The target is an ANR family transcriptional regulator from Yersiniaceae.

Target sequence: MAKVYNSKTPKSPSSAFLQLHTKAGALAERSLYRRAAEVWRGGHTSAGLTEQERDLCVHNADLCAGQAKYTGKPES

Starting nanobody, numbered sequentially along the chain: DVQLVESGGGLVQPGGSLRLSCAASESILSRNNMAWYRQGPGEQRELVAVISRSGTALYADSVKGRFTISRDNAKNMVYLLMSNLRPEDTAVYYCNRLGLTPWGQGTQVTVSS

In silico complex, binder last:
């Protein structure tokens, strides 16, 4: 099996990443961006994520938090 | 506000190819993880491909080996090259910042003989 060190197979997201994506996406659809950011940030240490996926999670958390500042208005 | 505009869809025969484009109003695409999604008739929107800020790509199992996501940061563009298209790839395709609203109008891809 020689193809391992010359990987040509595209990679798929891990199931851990897909679960976070689904959960954060559902919150973002409802403009609950602070909660979406919490999902990405709280989940970035989940078992099963690759290093690249952890980086995706951290950046997405920051992005969602920024969006919350623009669309969320603090009460009082 | 970031505006995202998808284009490049159309009617194509099975086995054909299309390249979808995603444009943004600013250089925002170079600083964000981006993704393509699709939504078929009566279906929920599904993740098709992801490209990280550094260019790492991930693909749904249904499209691995047939679709290629790429980015051109100088032109502020993200692309989805679709090859060997199948009728089940028929959907409206959207580019997005991994689930953030708002969504664009998408671009229709129809694979039919």
């Amino acid at each position: 099996m020689a193809k391992v060190y010359n990987s040509k197979t595209p990679k798929s997201p891990s199931s851990a990443f897909l679960q976070l994506h689904t959960k954060a996406g559902a919150l973002a659809e409802r403009s609950l961006y602070r909660r979406a950011a919490e999902v990405w940030r709280g989940g970035h240490t989940s078992a099963g994520l690759t290093e690249q996926e952890r980086d995706l999670c951290v950046h997405n958390a920051d992005l969602c938090a920024g969006q919350a500042k623009y669309t969320g208005k603090p009460e009082s | 506000d970031v505006q995202l505009v998808e284009s490049g869809g159309g009617l194509v025969q099975p086995g054909g190819s299309l390249r979808l484009s995603c444009a943004a109003s600013e250089s925002i695409l170079s600083r964000n993880n981006m993704a393509w999604y699709r939504q078929g008739p009566g279906e929920q929107r599904e993740l098709v491909a992801v490209i990280s800020r550094s260019g790492t790509a991930l693909y749904a199992d249904s499209v691995k080996g047939r679709f290629t996501i790429s980015r051109d940061n100088a032109k502020n563009m993200v692309y989805l090259l679709m090859s060997n298209l199948r009728p089940e790839d028929t959907a409206v395709y959207y580019c997005n910042r991994l689930g953030l609203t708002p969504w664009g109008q998408g671009t229709q891809v129809t694979v039919s003989s």

All structures and binding effects described here come from computation rather than measurement.

The predicted grip of the L58F/Y59F mutant on the target loosens sharply. In the starting nanobody, these CDR2 residues lie along the target's P10–P13 loop: L58 rests on K11, S12 and P13, while Y59 covers P10 and hydrogen-bonds through its backbone to K11 and S12. Enlarging one side chain and removing the other's hydroxyl leaves no reliable pose, and the starting design remains the current lead.

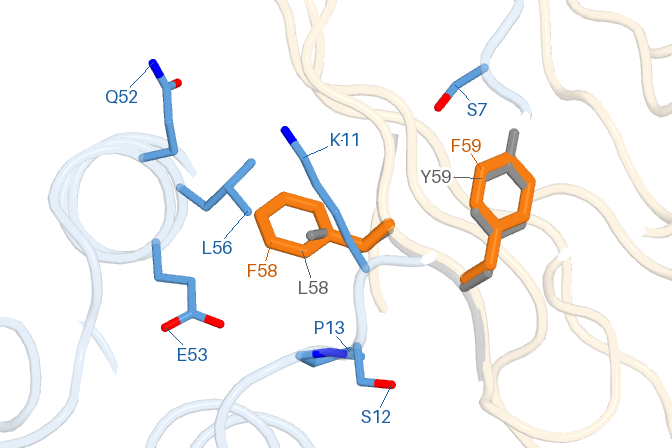
L58F/Y59F near target K11, S12 and P13, with old side chains gray, new ones orange and target residues blue. In every panel, a dashed line is a polar contact in that particular model; the text goes by what most predictions agree on, which may be fewer bonds.

N33H/L100M appears inconsequential for predicted binding and is not kept. In CDR1, histidine trades the asparagine's hydrogen bonds to target L56 and N60 for one to D55, and leans on L56 and H59. In CDR3, methionine preserves the leucine's contacts with target Y33, L63 and C64 and also reaches Q67. Gains and losses may cancel.

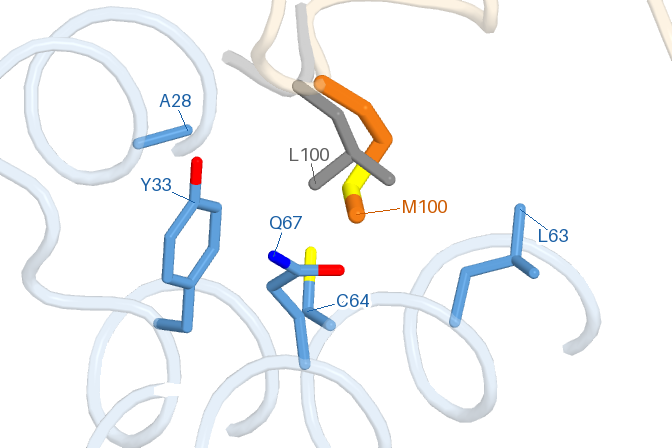
L100M beside target Y33, L63, C64 and Q67.

The G99A/T101A mutant is predicted to bind more strongly and becomes the current lead. Within CDR3, G99 only grazes target G25 and A28, whereas alanine sets a methyl group against W40. A101 gives up the threonine's hydrogen bond to target Y33 but makes one through its backbone and packs against E29. Small nonpolar groups plausibly fit these helical surfaces well, although neither substitution can be credited separately.

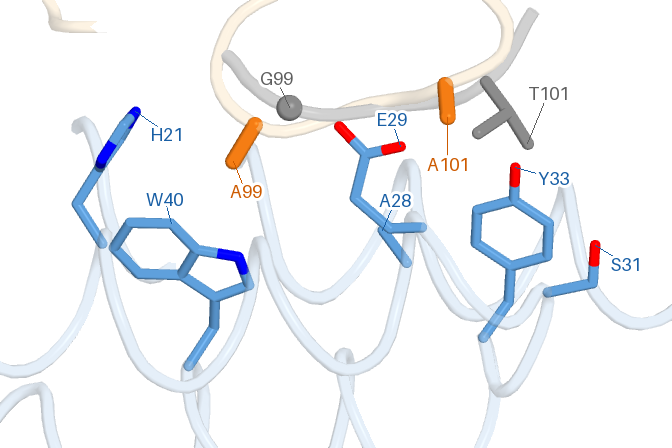
G99A/T101A among target A28, E29, Y33 and W40.

N32S/L98V is computed to be unfavorable for binding and is set aside. Position 32 in CDR1 only skims target H59 and L63 with either side chain. In CDR3, L98 spans target H21 and N60; valine retains N60 and meets W40 but loses H21. Its shorter reach is a likely cost.

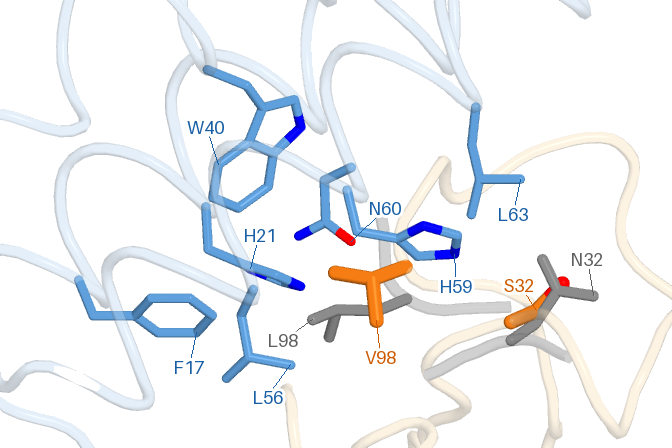
N32S/L98V near target H21, W40, N60 and L63.

The modelled grip of the N33S/L58N mutant loosens greatly, and no dependable pose emerges. In the current lead, N33 lies against target L56 and H59, and L58 against K11 and P13. Serine shortens the first side chain, while asparagine puts a polar amide where leucine meets a proline ring. Either could weaken the packing.

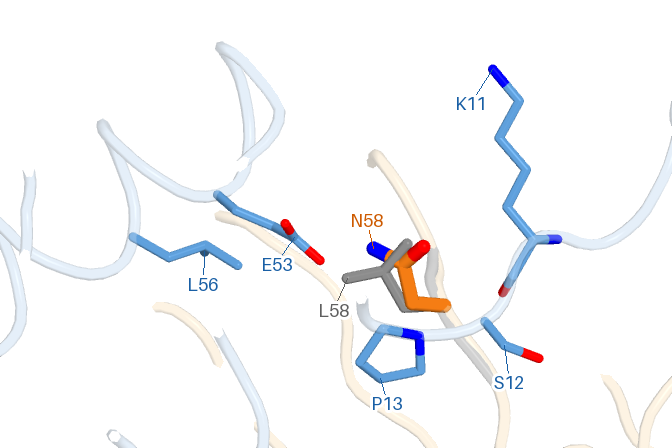
L58N laid onto the earlier design's pose, near target K11, S12 and P13.

A57G/A101G appears to leave predicted binding about the same, so the current lead stands. CDR2 position 57 scarcely reaches target K11 in either form. G101 loses the alanine's packing on target E29 and its backbone bond to Y33, and the binder's A99 slips off W40. That these losses cost so little cautions against treating either alanine's contacts as essential.

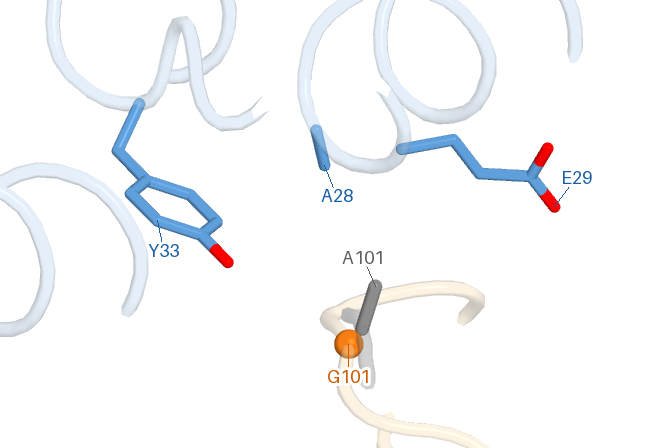
A101G beside target A28, E29 and Y33.

The L58I/A99S mutant is expected to bind far less strongly and cannot be placed with confidence. Isoleucine moves the branch point of the side chain that sits on target K11 and P13, and serine brings a hydroxyl to the spot facing W40. Altered shape, added polarity or both may be responsible.

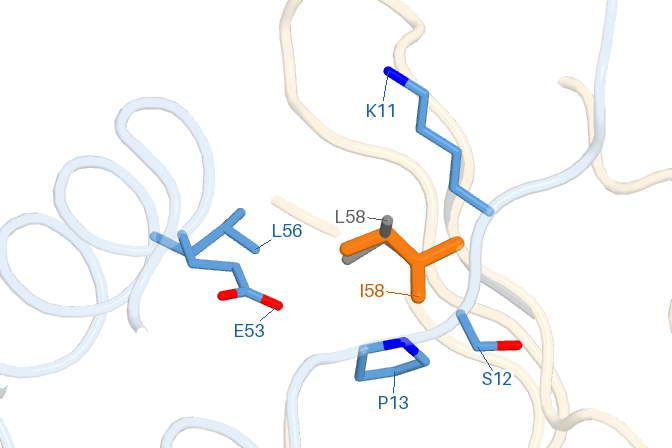
L58I laid onto the earlier design's pose, near target K11, S12 and P13.

T56D/L98Y is highly unfavorable for predicted binding, leaving the pose uncertain. Aspartate introduces a charge where CDR2's T56 rests on target Q52, next to the acidic E53. Tyrosine demands more room than leucine between target H21 and N60. Repulsion and crowding are both plausible.

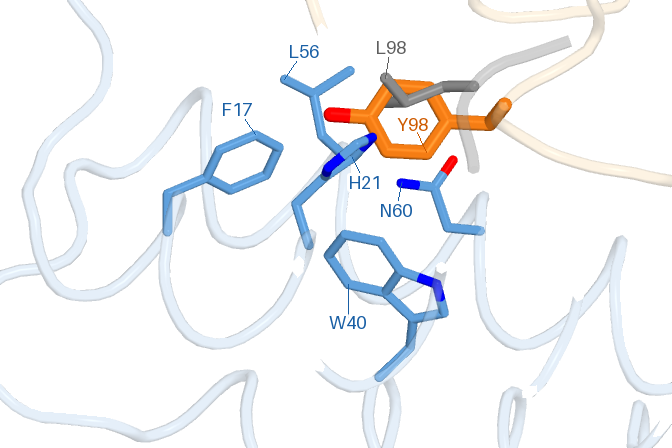
L98Y among target F17, H21, W40 and N60.

The computed grip of the L58I/Y59G mutant slackens markedly. I58 keeps target P13 but loses K11, and G59 forfeits the tyrosine's packing on P10 and both backbone hydrogen bonds. The binder's K64 also lets go of target K11 and S12. Glycine could in principle form the same backbone bonds, so the larger side chains probably help hold this segment in register with the target loop.

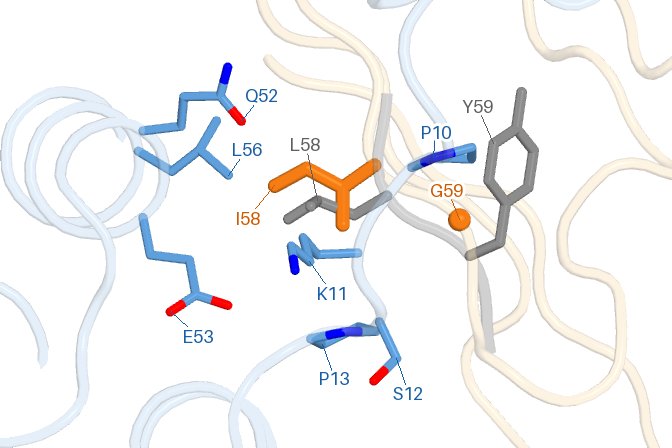
L58I/Y59G along target P10, K11, S12 and P13.

R53K/L98I appears strongly detrimental to modelled binding, and no convincing pose is found. R53 in CDR2 both lies against and hydrogen-bonds to target H59; lysine keeps the charge but lacks the flat guanidinium group. Isoleucine keeps the bulk of L98 but reshapes it beside target H21 and N60. At one or both sites, geometry seems to matter more than chemical class.

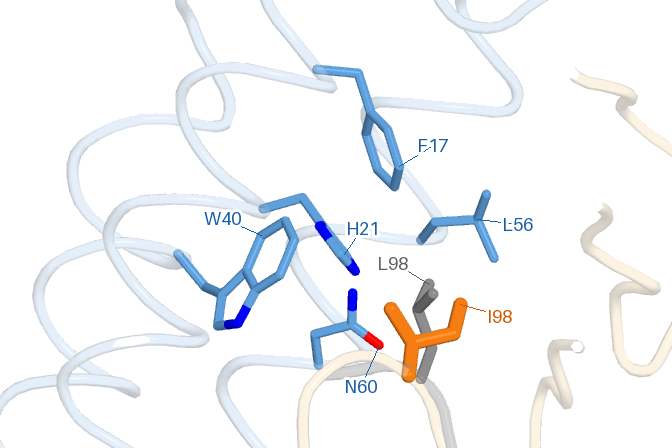
L98I among target F17, H21, L56 and N60.

The R31W/Y59H mutant is predicted to bind much more weakly. R31 in CDR1 only brushes target H59, and tryptophan finds no lasting partner. Histidine at binder position 59 retains the backbone bond to target K11 but loses P10 and S12, and the binder's K64 loses its own bond to S12. The smaller, more polar ring seems a poorer match for the loop.

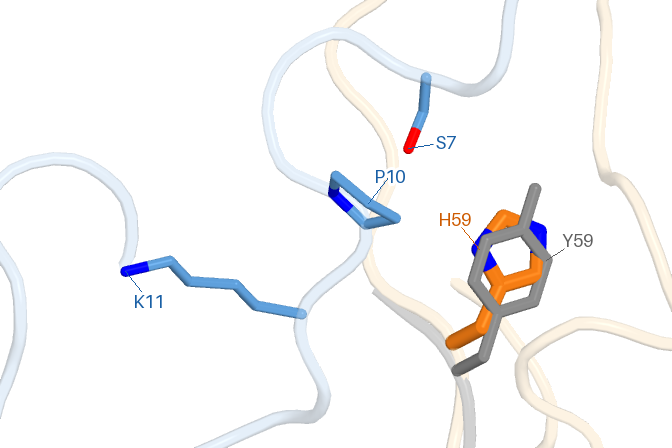
Y59H near target S7, P10 and K11.

R53H/L98H is very unfavorable for binding in the prediction. H53 still touches target H59 but lacks the arginine's hydrogen bond. H98 keeps target H21 and N60, adding contact with F17 and a hydrogen bond to N60, while the binder's L100 shifts from target L63 to Q67. The new contacts may fail to repay the lost bond or the partial burial of a polar ring.

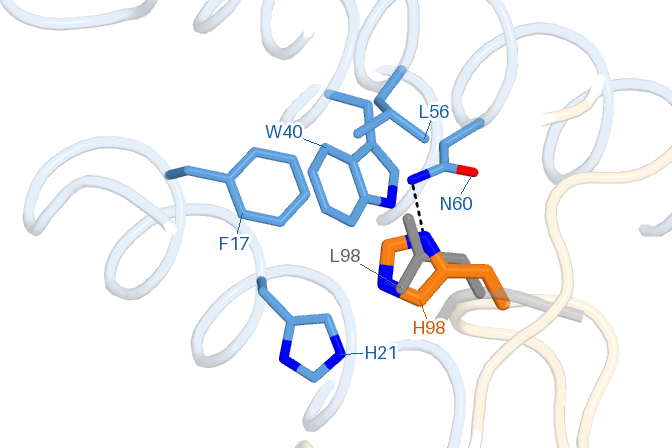
L98H among target F17, H21, W40 and N60.

The predicted hold of the S52N/L98V mutant weakens drastically, with no trustworthy pose. S52 in CDR2 sits at the edge of target L56, and valine again shortens the side chain spanning H21 and N60. Since the earlier mutant containing L98V kept its pose and suffered less, the larger amide beside target L56 may add to the damage.

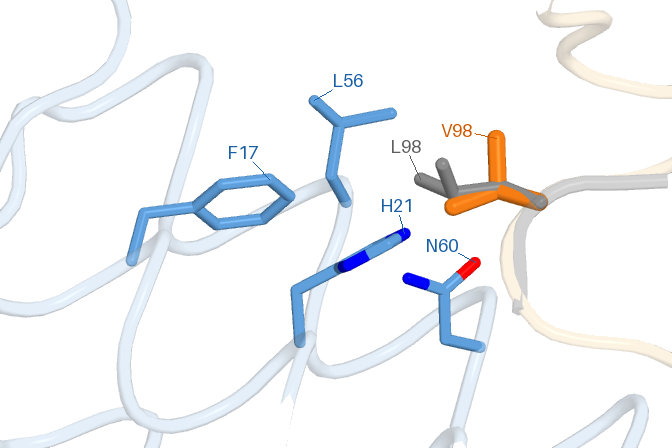
L98V among target F17, H21, L56 and N60.

S54G/L100F appears highly beneficial to predicted binding and becomes the current lead, retaining both CDR3 alanines. CDR2 position 54 has no persistent target contact before or after. Where L100 touches target Y33 and L63, phenylalanine also covers C64 and Q67; meanwhile the binder's L98 gains a backbone bond to N60, and S52 settles against target L56. Methionine reached the same residues as phenylalanine without a net gain, so the broad, rigid ring may be what suits this largely nonpolar patch. An indirect contribution from glycine remains possible.

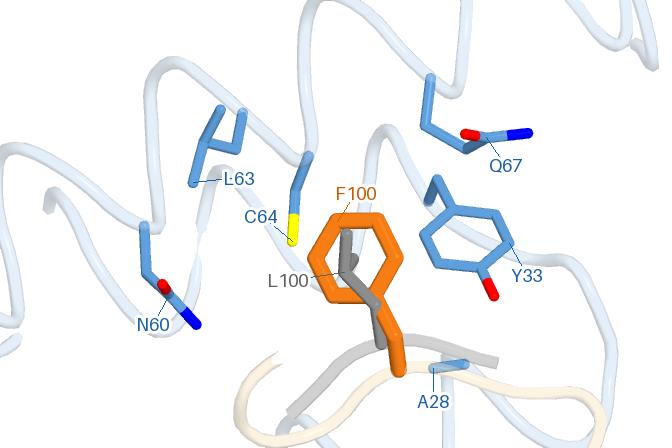
L100F against target Y33, L63, C64 and Q67.

The Y59F/A99G mutant is expected to bind far less strongly than the new lead and has no well-defined pose. It removes the tyrosine hydroxyl beside the target loop and the methyl group on target W40. Glycine was tolerated in the starting design, whereas both mutants containing Y59F lose their pose, which casts suspicion on the hydroxyl. The contacts do not explain why, since Y59 forms its interface hydrogen bonds through the backbone.

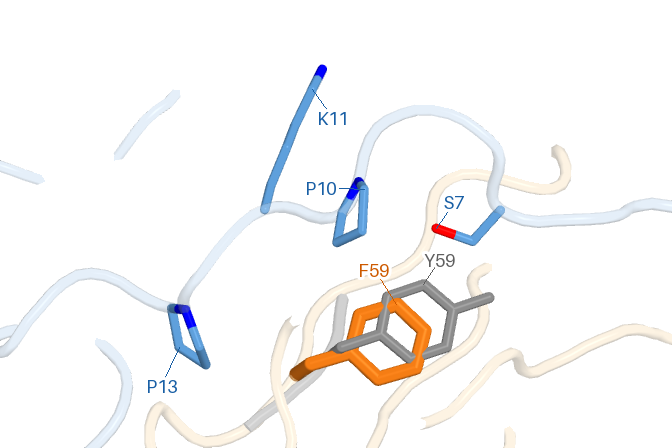
Y59F near target S7, P10, K11 and P13.

S52I/F100Y is computed to be strongly unfavorable for binding. I52 adds target Q52 to the serine's contact with L56, but Y100 loses Y33, L63 and C64, keeping only Q67. The binder's N32, N33 and L47 also lose interactions with target L63, N60 and H21, respectively. The hydroxyl may be unwelcome in the nonpolar patch, or the bulkier isoleucine may displace the binder.

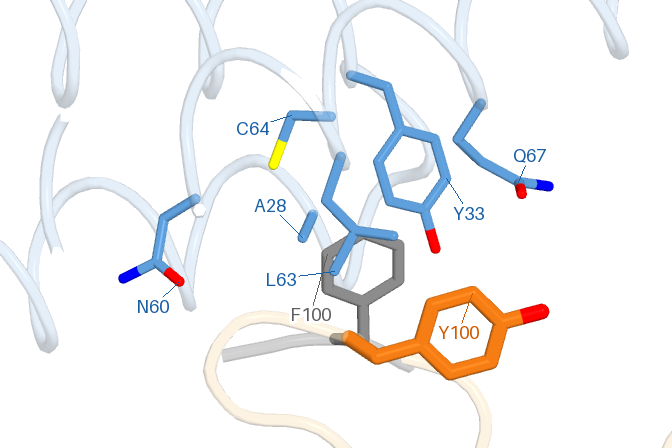
F100Y near target Y33, L63, C64 and Q67.

The modelled grip of the T56L/F100L mutant loosens substantially. Leucine at binder position 56 rests on target Q52 much as threonine did. L100 holds target Y33 and Q67 but leaves L63 and C64, and the binder's N32, N33 and L47 lose the same interactions as in the preceding mutant. This supports the value of the phenyl ring, though T56L may share the cost.

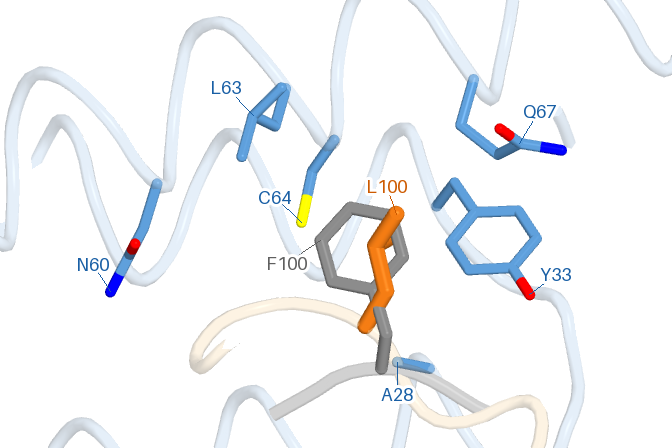
F100L near target Y33, L63, C64 and Q67.

The best design is therefore S54G/G99A/L100F/T101A, with a confidently modelled interface and predicted binding far better than that of the starting nanobody.

Final sequence: DVQLVESGGGLVQPGGSLRLSCAASESILSRNNMAWYRQGPGEQRELVAVISRGGTALYADSVKGRFTISRDNAKNMVYLLMSNLRPEDTAVYYCNRLAFAPWGQGTQVTVSS

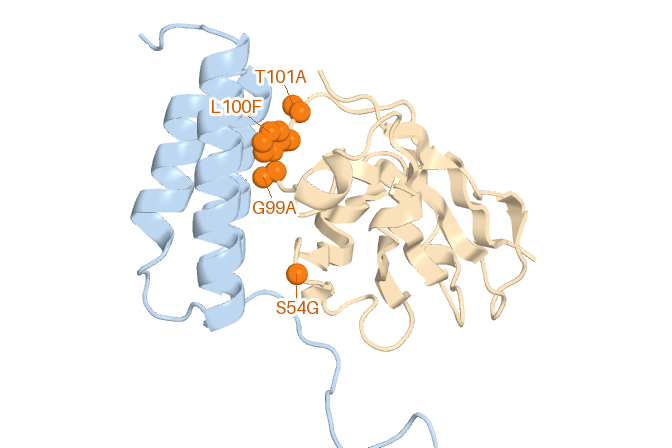
The final complex, with the target pale blue, the binder pale orange and side chains that differ from the start as orange spheres.

The predictions favor a binder that holds both the target's helices and its P10–P13 loop. On the helices, they favor phenylalanine at binder position 100 against target Y33, L63, C64 and Q67, and leucine at 98 between H21 and N60. Small residues suit 99 and 101, with alanines facing target W40 and E29, although glycine at 101 seems tolerable. Around this core, the binder's R53 and N33 hydrogen-bond to target H59, with N33 also bonding to N60. Unvaried framework residues add polar links: Y37 to target H21, R45 and W103 to E29, and D61 and K64 to S12. On the loop, the preferred pair is L58 and Y59, combining nonpolar packing with backbone hydrogen bonds.

The predictions disfavor replacing the binder's R53, L58, Y59 or L98, even with close relatives, as well as enlarging S52, exchanging T56 for aspartate or leucine, and putting tyrosine or leucine in place of F100. Because every substitution was made alongside another, these preferences are inferences from paired changes.